# Designing a minibinder for a DUF4406 protein

The target is a DUF4406 domain-containing protein from Eubacteriales, and the sequence here may be one domain of it. Its binding site is a largely helical surface with an adjoining loop.

Target sequence: MKLVYICSRYRADATHTVEEAVDSALYACSVAISKGYAPIAPHLYLPRCLDDNEPAERAAGTAAGLAFLAVCDEVWQWGKTITEGMAAELARAKELGIPIKVYNTLGIPYEQWNSVKLANDPAYIAECRKAGREL

The starting binder has 67 residues and two helices: QHLSRAEKLRLFRRKLIRKLKGFEEQAEELLKLKEDDPKGFAKNAKDFSKMMEEFYEEYEKGRRKLR

In silico complex, binder last:
Amino acid sequence: MKLVYICSRYRADATHTVEEAVDSALYACSVAISKGYAPIAPHLYLPRCLDDNEPAERAAGTAAGLAFLAVCDEVWQWGKTITEGMAAELARAKELGIPIKVYNTLGIPYEQWNSVKLANDPAYIAECRKAGREL
Amino acid sequence: QHLSRAEKLRLFRRKLIRKLKGFEEQAEELLKLKEDDPKGFAKNAKDFSKMMEEFYEEYEKGRRKLR
């Protein structure tokens, strides 16, 4: 069974809450299971067992997440928007030569979207921008 | 009904996965048209993008409803 690291956002911002990020990551895990993968998503639990006011504990959590990533067969980038935390994970995956697959938040592979030119359809792009949806 | 938020979310995700599998099958068929019938590809790609917009709207509406 292949292991997959779920690389998705966690922290709240102007457009998303932590709860929305957790729900999205759980959906990504469900998609992974439906495809026969064992999903690893440390950001679903590590922030809940660490003191975010302690820089050393935050650093230990980041290192633990990267250690999990290092043993995965694939990394799934869940969403086109890359946050600071995601950037560190993606950089580590590239460094280790672990394949990265990019999905939109619905779980459609971004490569498949490019192949059917939906990502380049002016009408589709315009509608996504009007709704504030990720391409 | 008295389902917990977690139970409602699990049911919602199950529904989304069924829709996702259907769209993946349609995307594969569309890719075959790109090779086998390029004239039909452009028409069907536009129709497929509309269906994906409806799926995204359903996802966002359901996600917000369960907040």

Helix 1 of the binder lies against target residues including Y27, S30, V31 and Q112. Helix 2 meets the target's L106, I108 and W113. Every replacement is made in the binder, on the best design so far.

All structures and outcomes here come from computer predictions, and real binding may differ.

## 1. R13K and E53D

How would binding shift if the binder took on R13K in helix 1 and E53D in helix 2?

Result: It is predicted to weaken. The binder's R13 rests against target L26 and Y27 and hydrogen-bonds to S30, while E53 has no consistent partner. The variant cannot be placed reliably. Lysine keeps the charge but lacks arginine's broad hydrogen-bonding tip, which may matter, though E53D could also contribute.

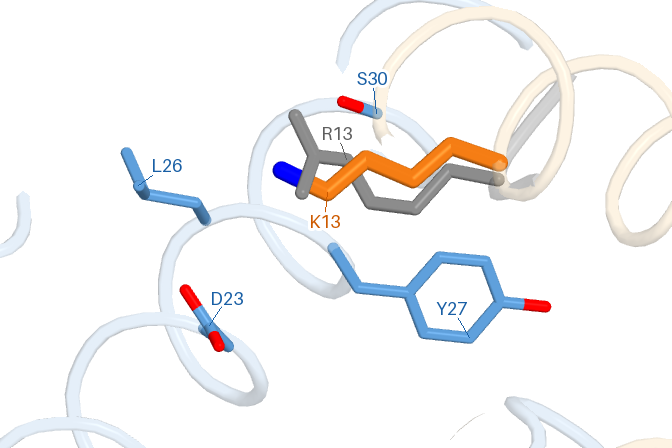
R13K near target D23, L26, Y27 and S30, with the old side chain gray, the new one orange and target residues blue. The close-ups each come from a single predicted structure, whose polar contacts are dashed; the discussion ignores those that don't recur across predictions.

## 2. A27L and Y56K

Is the variant with A27L in helix 1 and Y56K in helix 2 affinity-enhancing, affinity-reducing or neutral?

Result: Strongly affinity-enhancing, by prediction, and both replacements are kept. Binder position 27 still touches target Q112, and position 56 still touches L106. Leucine offers more nonpolar surface than alanine, and lysine's carbon chain can plausibly stand in for the ring.

Elsewhere, the binder's M52 gains contact with target L106, Y59 with Y27, and R63 with D23, while R5 loses its salt bridge to D23. The credit belongs to the pair.

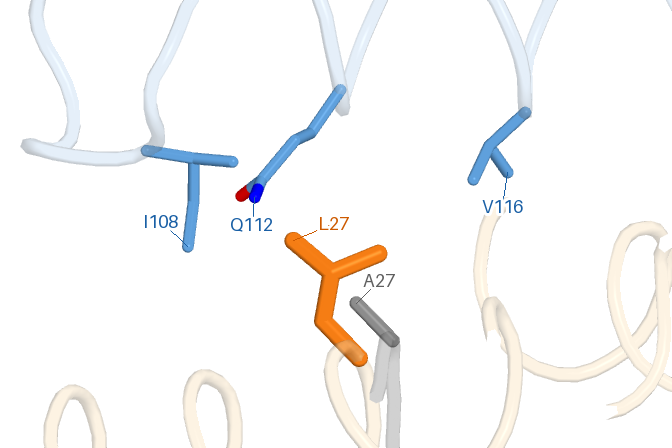
A27L beside target I108, Q112 and V116.

## 3. A45I, F48M and S49A

What do A45I, F48M and S49A, all in helix 2, do to affinity?

Result: They sharply lower predicted affinity. Beforehand, the binder's A45 makes a backbone hydrogen bond to target N120, F48 lies against W113 and V116, and S49 grazes all three. Afterwards, no dependable binding arrangement emerges. Crowding at 45 or loss of the ring at 48 could be responsible.

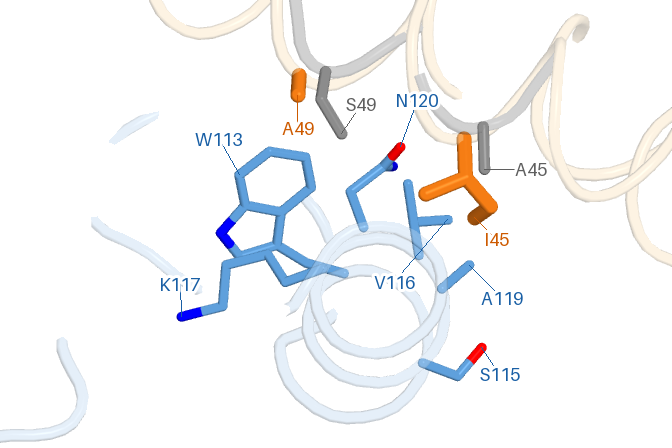
A45I and S49A, overlaid on the earlier design's pose, near target W113, V116 and N120.

## 4. L16Y, K21I and L27I

Do L16Y, K21I and L27I, all in helix 1, leave binding intact?

Result: No, they severely impair modelled binding. The binder's L16 normally meets target Y27, K21 brushes S34, and binder L27 meets Q112. The variant's position is too uncertain to read new contacts. Isoleucine branches close to the backbone and suits helices less well than leucine, but any of the three replacements could be at fault.

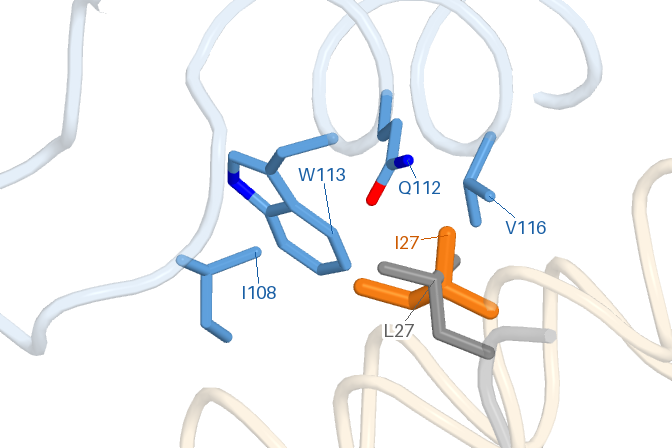
L27I near target I108, Q112, W113 and V116.

## 5. M52R and R67K

Would ordering M52R in helix 2 with R67K at the tail give you a better binder?

Result: No, a worse one is predicted. The binder's M52 spans target L106, I108 and W113, whereas arginine reaches only W113. A charged tip probably suits this nonpolar patch poorly. At the tail, R67's salt bridges to target E19 and D23 give way to one between K67 and E20. Binder R63 also loses D23, and Y59 loses target Y27.

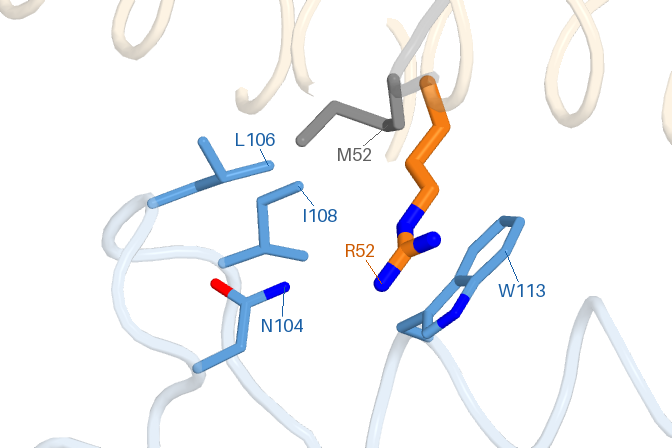
M52R beside target L106, I108 and W113.

## 6. Y59T and R67G

Consider Y59T in helix 2 and R67G at the tail. Do they raise, lower or preserve binding?

Result: They greatly lower predicted binding. The binder's Y59 bridges target Y27 and L106, but the shorter threonine touches only L106. Glycine has no side chain to maintain R67's salt bridges to target E19 and D23. Binder F48 also loses W113, so several losses may add up.

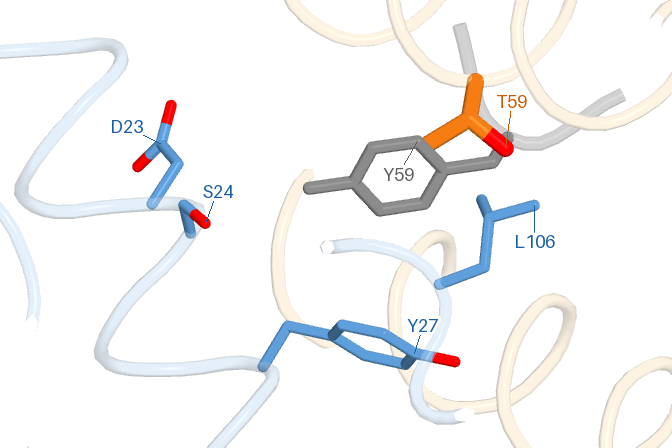
Y59T near target D23, Y27 and L106.

## 7. Y59M

How would binding shift with Y59M alone?

Result: It is expected to weaken greatly. With methionine replacing the ring that lies against target Y27 and L106, the prediction finds no convincing placement. At this stage the binder appears to depend on that tyrosine.

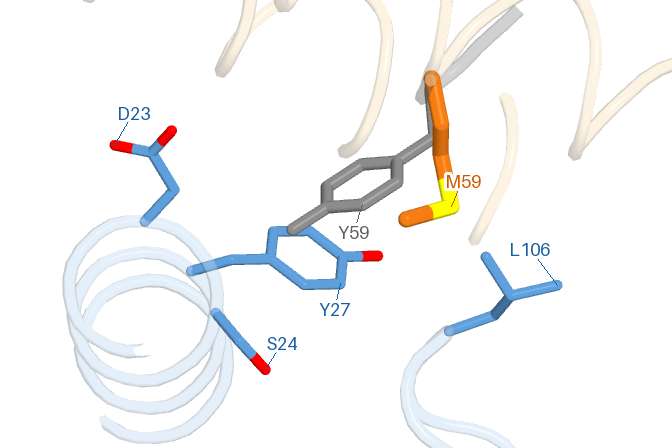
Y59M, overlaid on the earlier design's pose, near target Y27 and L106.

## 8. I17V

Would you class I17V, in helix 1, as affinity-enhancing, affinity-reducing or neutral?

Result: Affinity-enhancing in the prediction, and it is carried forward. The binder's I17 touches target Y27, S30 and V31, and valine retains the last two. One carbon fewer may let the helices sit together more comfortably, though the contacts do not explain the gain.

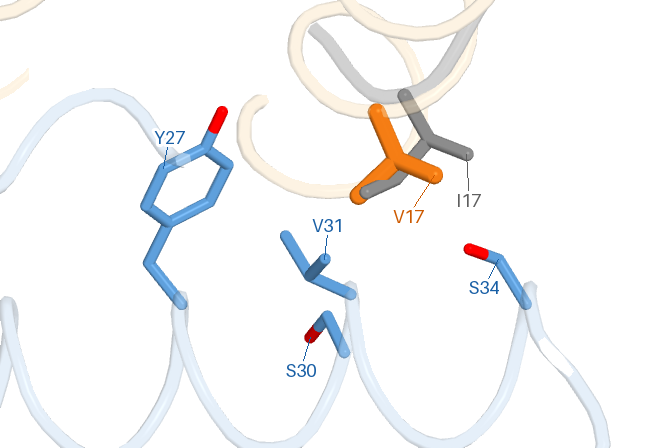
I17V beside target Y27, S30 and V31.

## 9. K39N and F41W

What do K39N and F41W, early in helix 2, do to affinity?

Result: They lower computed affinity. The binder's K39 has no regular partner, and asparagine only skims target E134 and L135. Tryptophan at 41 touches target A119 as phenylalanine does, but binder F48 loses W113. The larger ring may disturb neighbouring packing, although it is not tested alone.

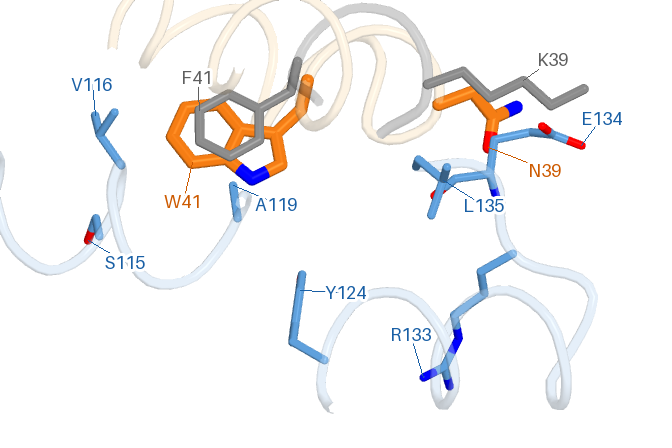
F41W and K39N near target A119, Y124, E134 and L135.

## 10. L27Y and P38L

Do L27Y in helix 1 and P38L in helix 2 leave binding intact?

Result: No, predicted binding suffers badly. Tyrosine keeps leucine's contact with target Q112 and adds a hydrogen bond to S115, while neither residue at 38 steadily touches the target.

The binder also shifts. Its R5 and L9 gain target D23 and R67 gains E20, but L31 loses Q112, F48 loses W113, and M52 loses L106. The new bonds apparently cannot make up for the lost packing.

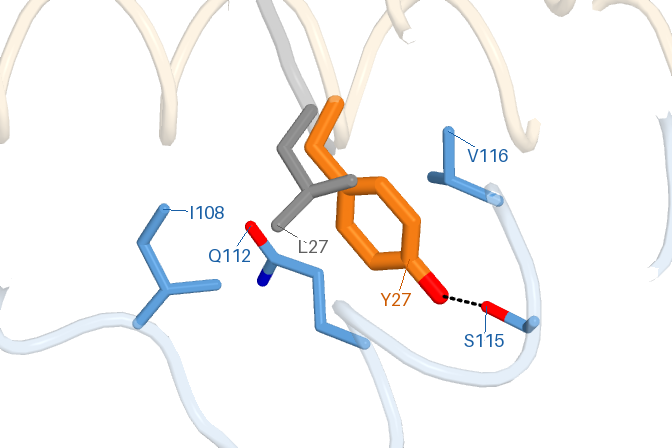
L27Y beside target Q112, S115 and V116.

## 11. F48Y

Would ordering F48Y, in helix 2, give you a better binder?

Result: No, the prediction is a worse one. Both rings lie against target W113 and V116, so the contacts do not account for the difference. The added hydroxyl may be costly to bury in these nonpolar surroundings.

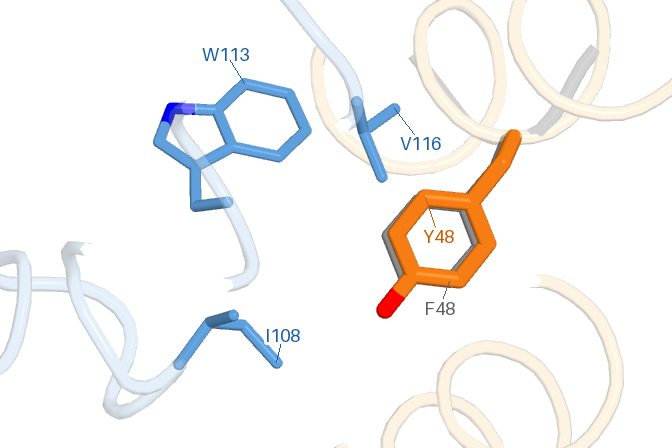
F48Y beside target I108, W113 and V116.

## 12. K34Q, A42I and S49Q

Consider K34Q in helix 1 with A42I and S49Q in helix 2. Do they raise, lower or preserve binding?

Result: They raise predicted binding, and all three are kept. Binder position 34 switches its hydrogen bond from target S115 to Y124. A42 only grazes target A119 and N120, whereas isoleucine nestles against A119, Y124, I125 and C128. Glutamine at 49 reaches further than serine, resting on target W113 and V116 and hydrogen-bonding to N120 and the V116 backbone.

Binder K39 gains target R129, and K46 gains A119 as F41 loses it. Filling underused space probably helps, but no replacement can be credited individually.

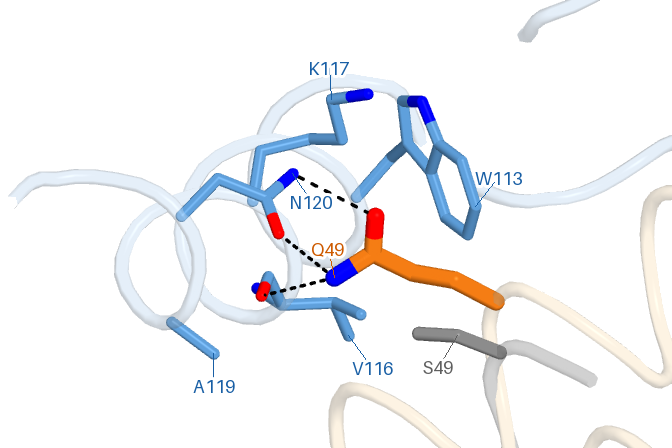
S49Q near target W113, V116 and N120.

## 13. Y59M and R63N

How would binding shift if helix 2 now took on Y59M and R63N?

Result: It is predicted to strengthen, and both are carried forward. Methionine preserves tyrosine's contacts with target Y27 and L106. Asparagine still touches target D23 but gives up R63's salt bridges to E20 and D23. Among other losses, binder R13 leaves target Y27 and L20 leaves I108.

The contacts do not explain the gain. Y59M alone fares far worse in variant 7, so either R63N or the replacements adopted since then may make methionine acceptable.

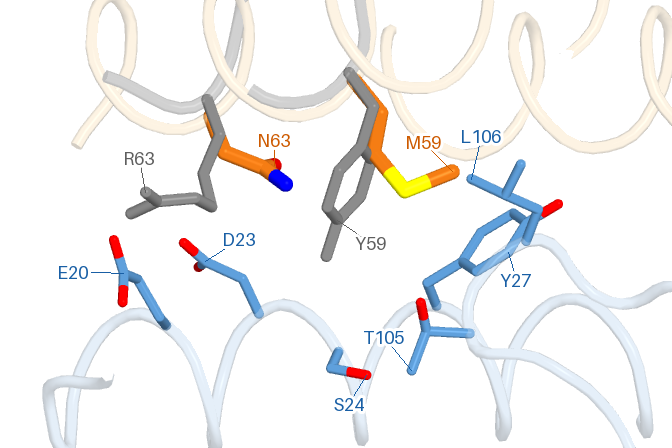
Y59M and R63N near target E20, D23, Y27 and L106.

## 14. F41M and R67L

Is the variant with F41M in helix 2 and R67L at the tail affinity-enhancing, affinity-reducing or neutral?

Result: Strongly affinity-reducing, by prediction. The binder's F41 now lies against target Y124, while R67 touches E19 and forms a salt bridge with D23. The variant removes both the ring and the charge, and either loss might explain why it has no reliable placement.

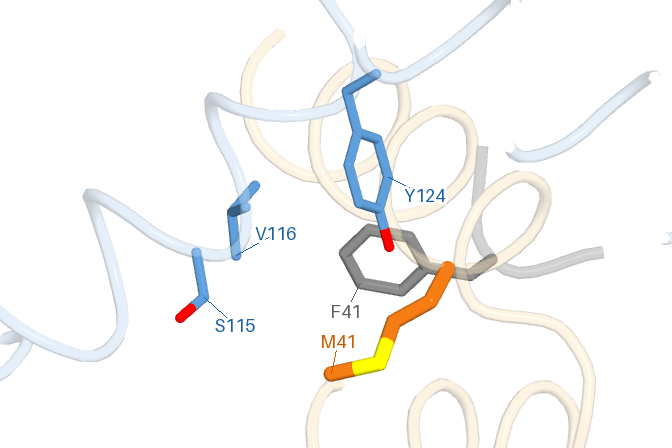
F41M, overlaid on the earlier design's pose, near target S115, V116 and Y124.

## 15. E24K and M52L

What do E24K in helix 1 and M52L in helix 2 do to affinity?

Result: They lower expected affinity steeply, and the binder's position becomes uncertain. Its E24 forms a salt bridge with target K35, so lysine would bring like charges together. Leucine stays nonpolar but may not follow target L106, I108 and W113 as flexible methionine does. The two effects cannot be separated.

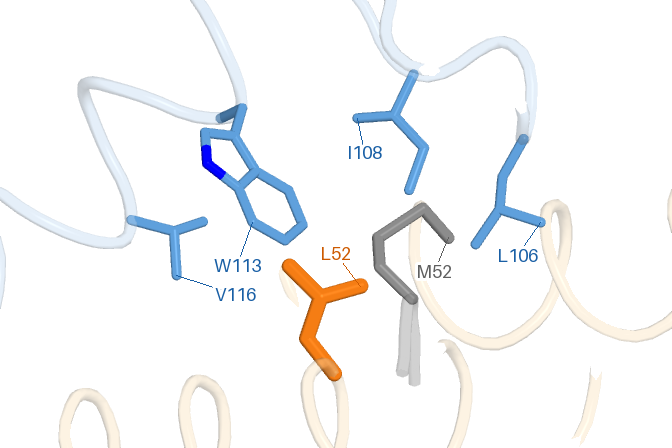
M52L near target L106, I108 and W113.

## 16. F48I

Does F48I, in helix 2, leave binding intact?

Result: No, it severely impairs modelled binding, leaving no trustworthy complex. Isoleucine is nonpolar but lacks the flat face that the binder's F48 presents to target W113 and V116. Together with F48Y, this suggests that both shape and polarity matter here.

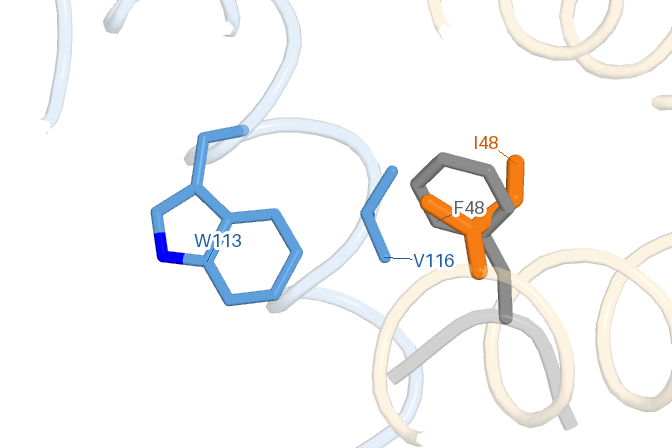
F48I, overlaid on the earlier design's pose, beside target W113 and V116.

## 17. F41R

Would ordering F41R, in helix 2, give you a better binder?

Result: No, a much worse one is predicted. A flexible, charged side chain replaces the ring against target Y124, and the binder no longer docks convincingly. Since variants with tryptophan or methionine here also fall behind, phenylalanine's particular fit may matter.

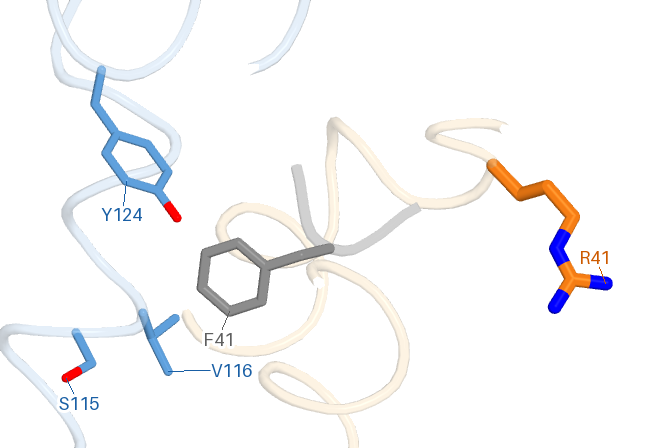
F41R, overlaid on the earlier design's pose, near target S115, V116 and Y124.

## 18. A45P and F48A

Consider A45P and F48A in helix 2. Do they raise, lower or preserve binding?

Result: They greatly lower predicted binding, and no clear arrangement remains. The binder's A45 touches target V116, and F48 covers V116 and W113. Proline tends to disrupt a helix, while alanine removes the ring, so either could be enough.

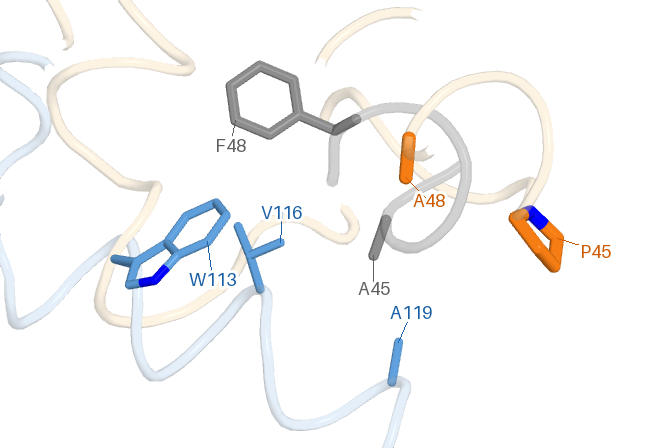
F48A and A45P, overlaid on the earlier design's pose, near target W113, V116 and A119.

## What this target wants from a binder

The best design overall is variant 13: QHLSRAEKLRLFRRKLVRKLKGFEEQLEELLKLQEDDPKGFIKNAKDFQKMMEEFKEEMEKGNRKLR

It carries I17V, A27L, K34Q, A42I, S49Q, Y56K, Y59M and R63N. It is predicted to bind far better than the start, and its interface is modelled with confidence.

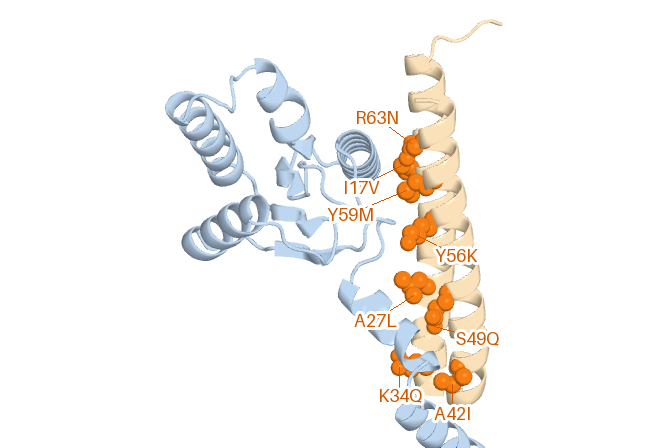
The final complex, with the target pale blue, the binder pale orange and side chains that differ from the start as orange spheres.

The predictions favor a nonpolar centre on helix 2. The clearest preferences are for phenylalanine at binder position 48, against target W113 and V116, and at 41, against Y124. Helix 1 does better with valine than isoleucine at 17, facing target S30 and V31.

Other preferences rest on combined replacements. They include binder L27 against target I108 and Q112, I42 against A119, Y124, I125 and C128, and a small A45 beside V116. Binder M52, K56 and M59 cover target L106, though methionine at 59 is favored only in the later design with N63. Useful polar partners appear to be binder Q49 for target N120, Q34 for Y124, E24 for K35, and R67 for D23.

The predictions argue against tyrosine or isoleucine at binder position 48 and arginine at 41. More tentatively, they disfavor charge at 52, bulk or proline at 45, a reversed charge at 24, and replacing R13 or R67.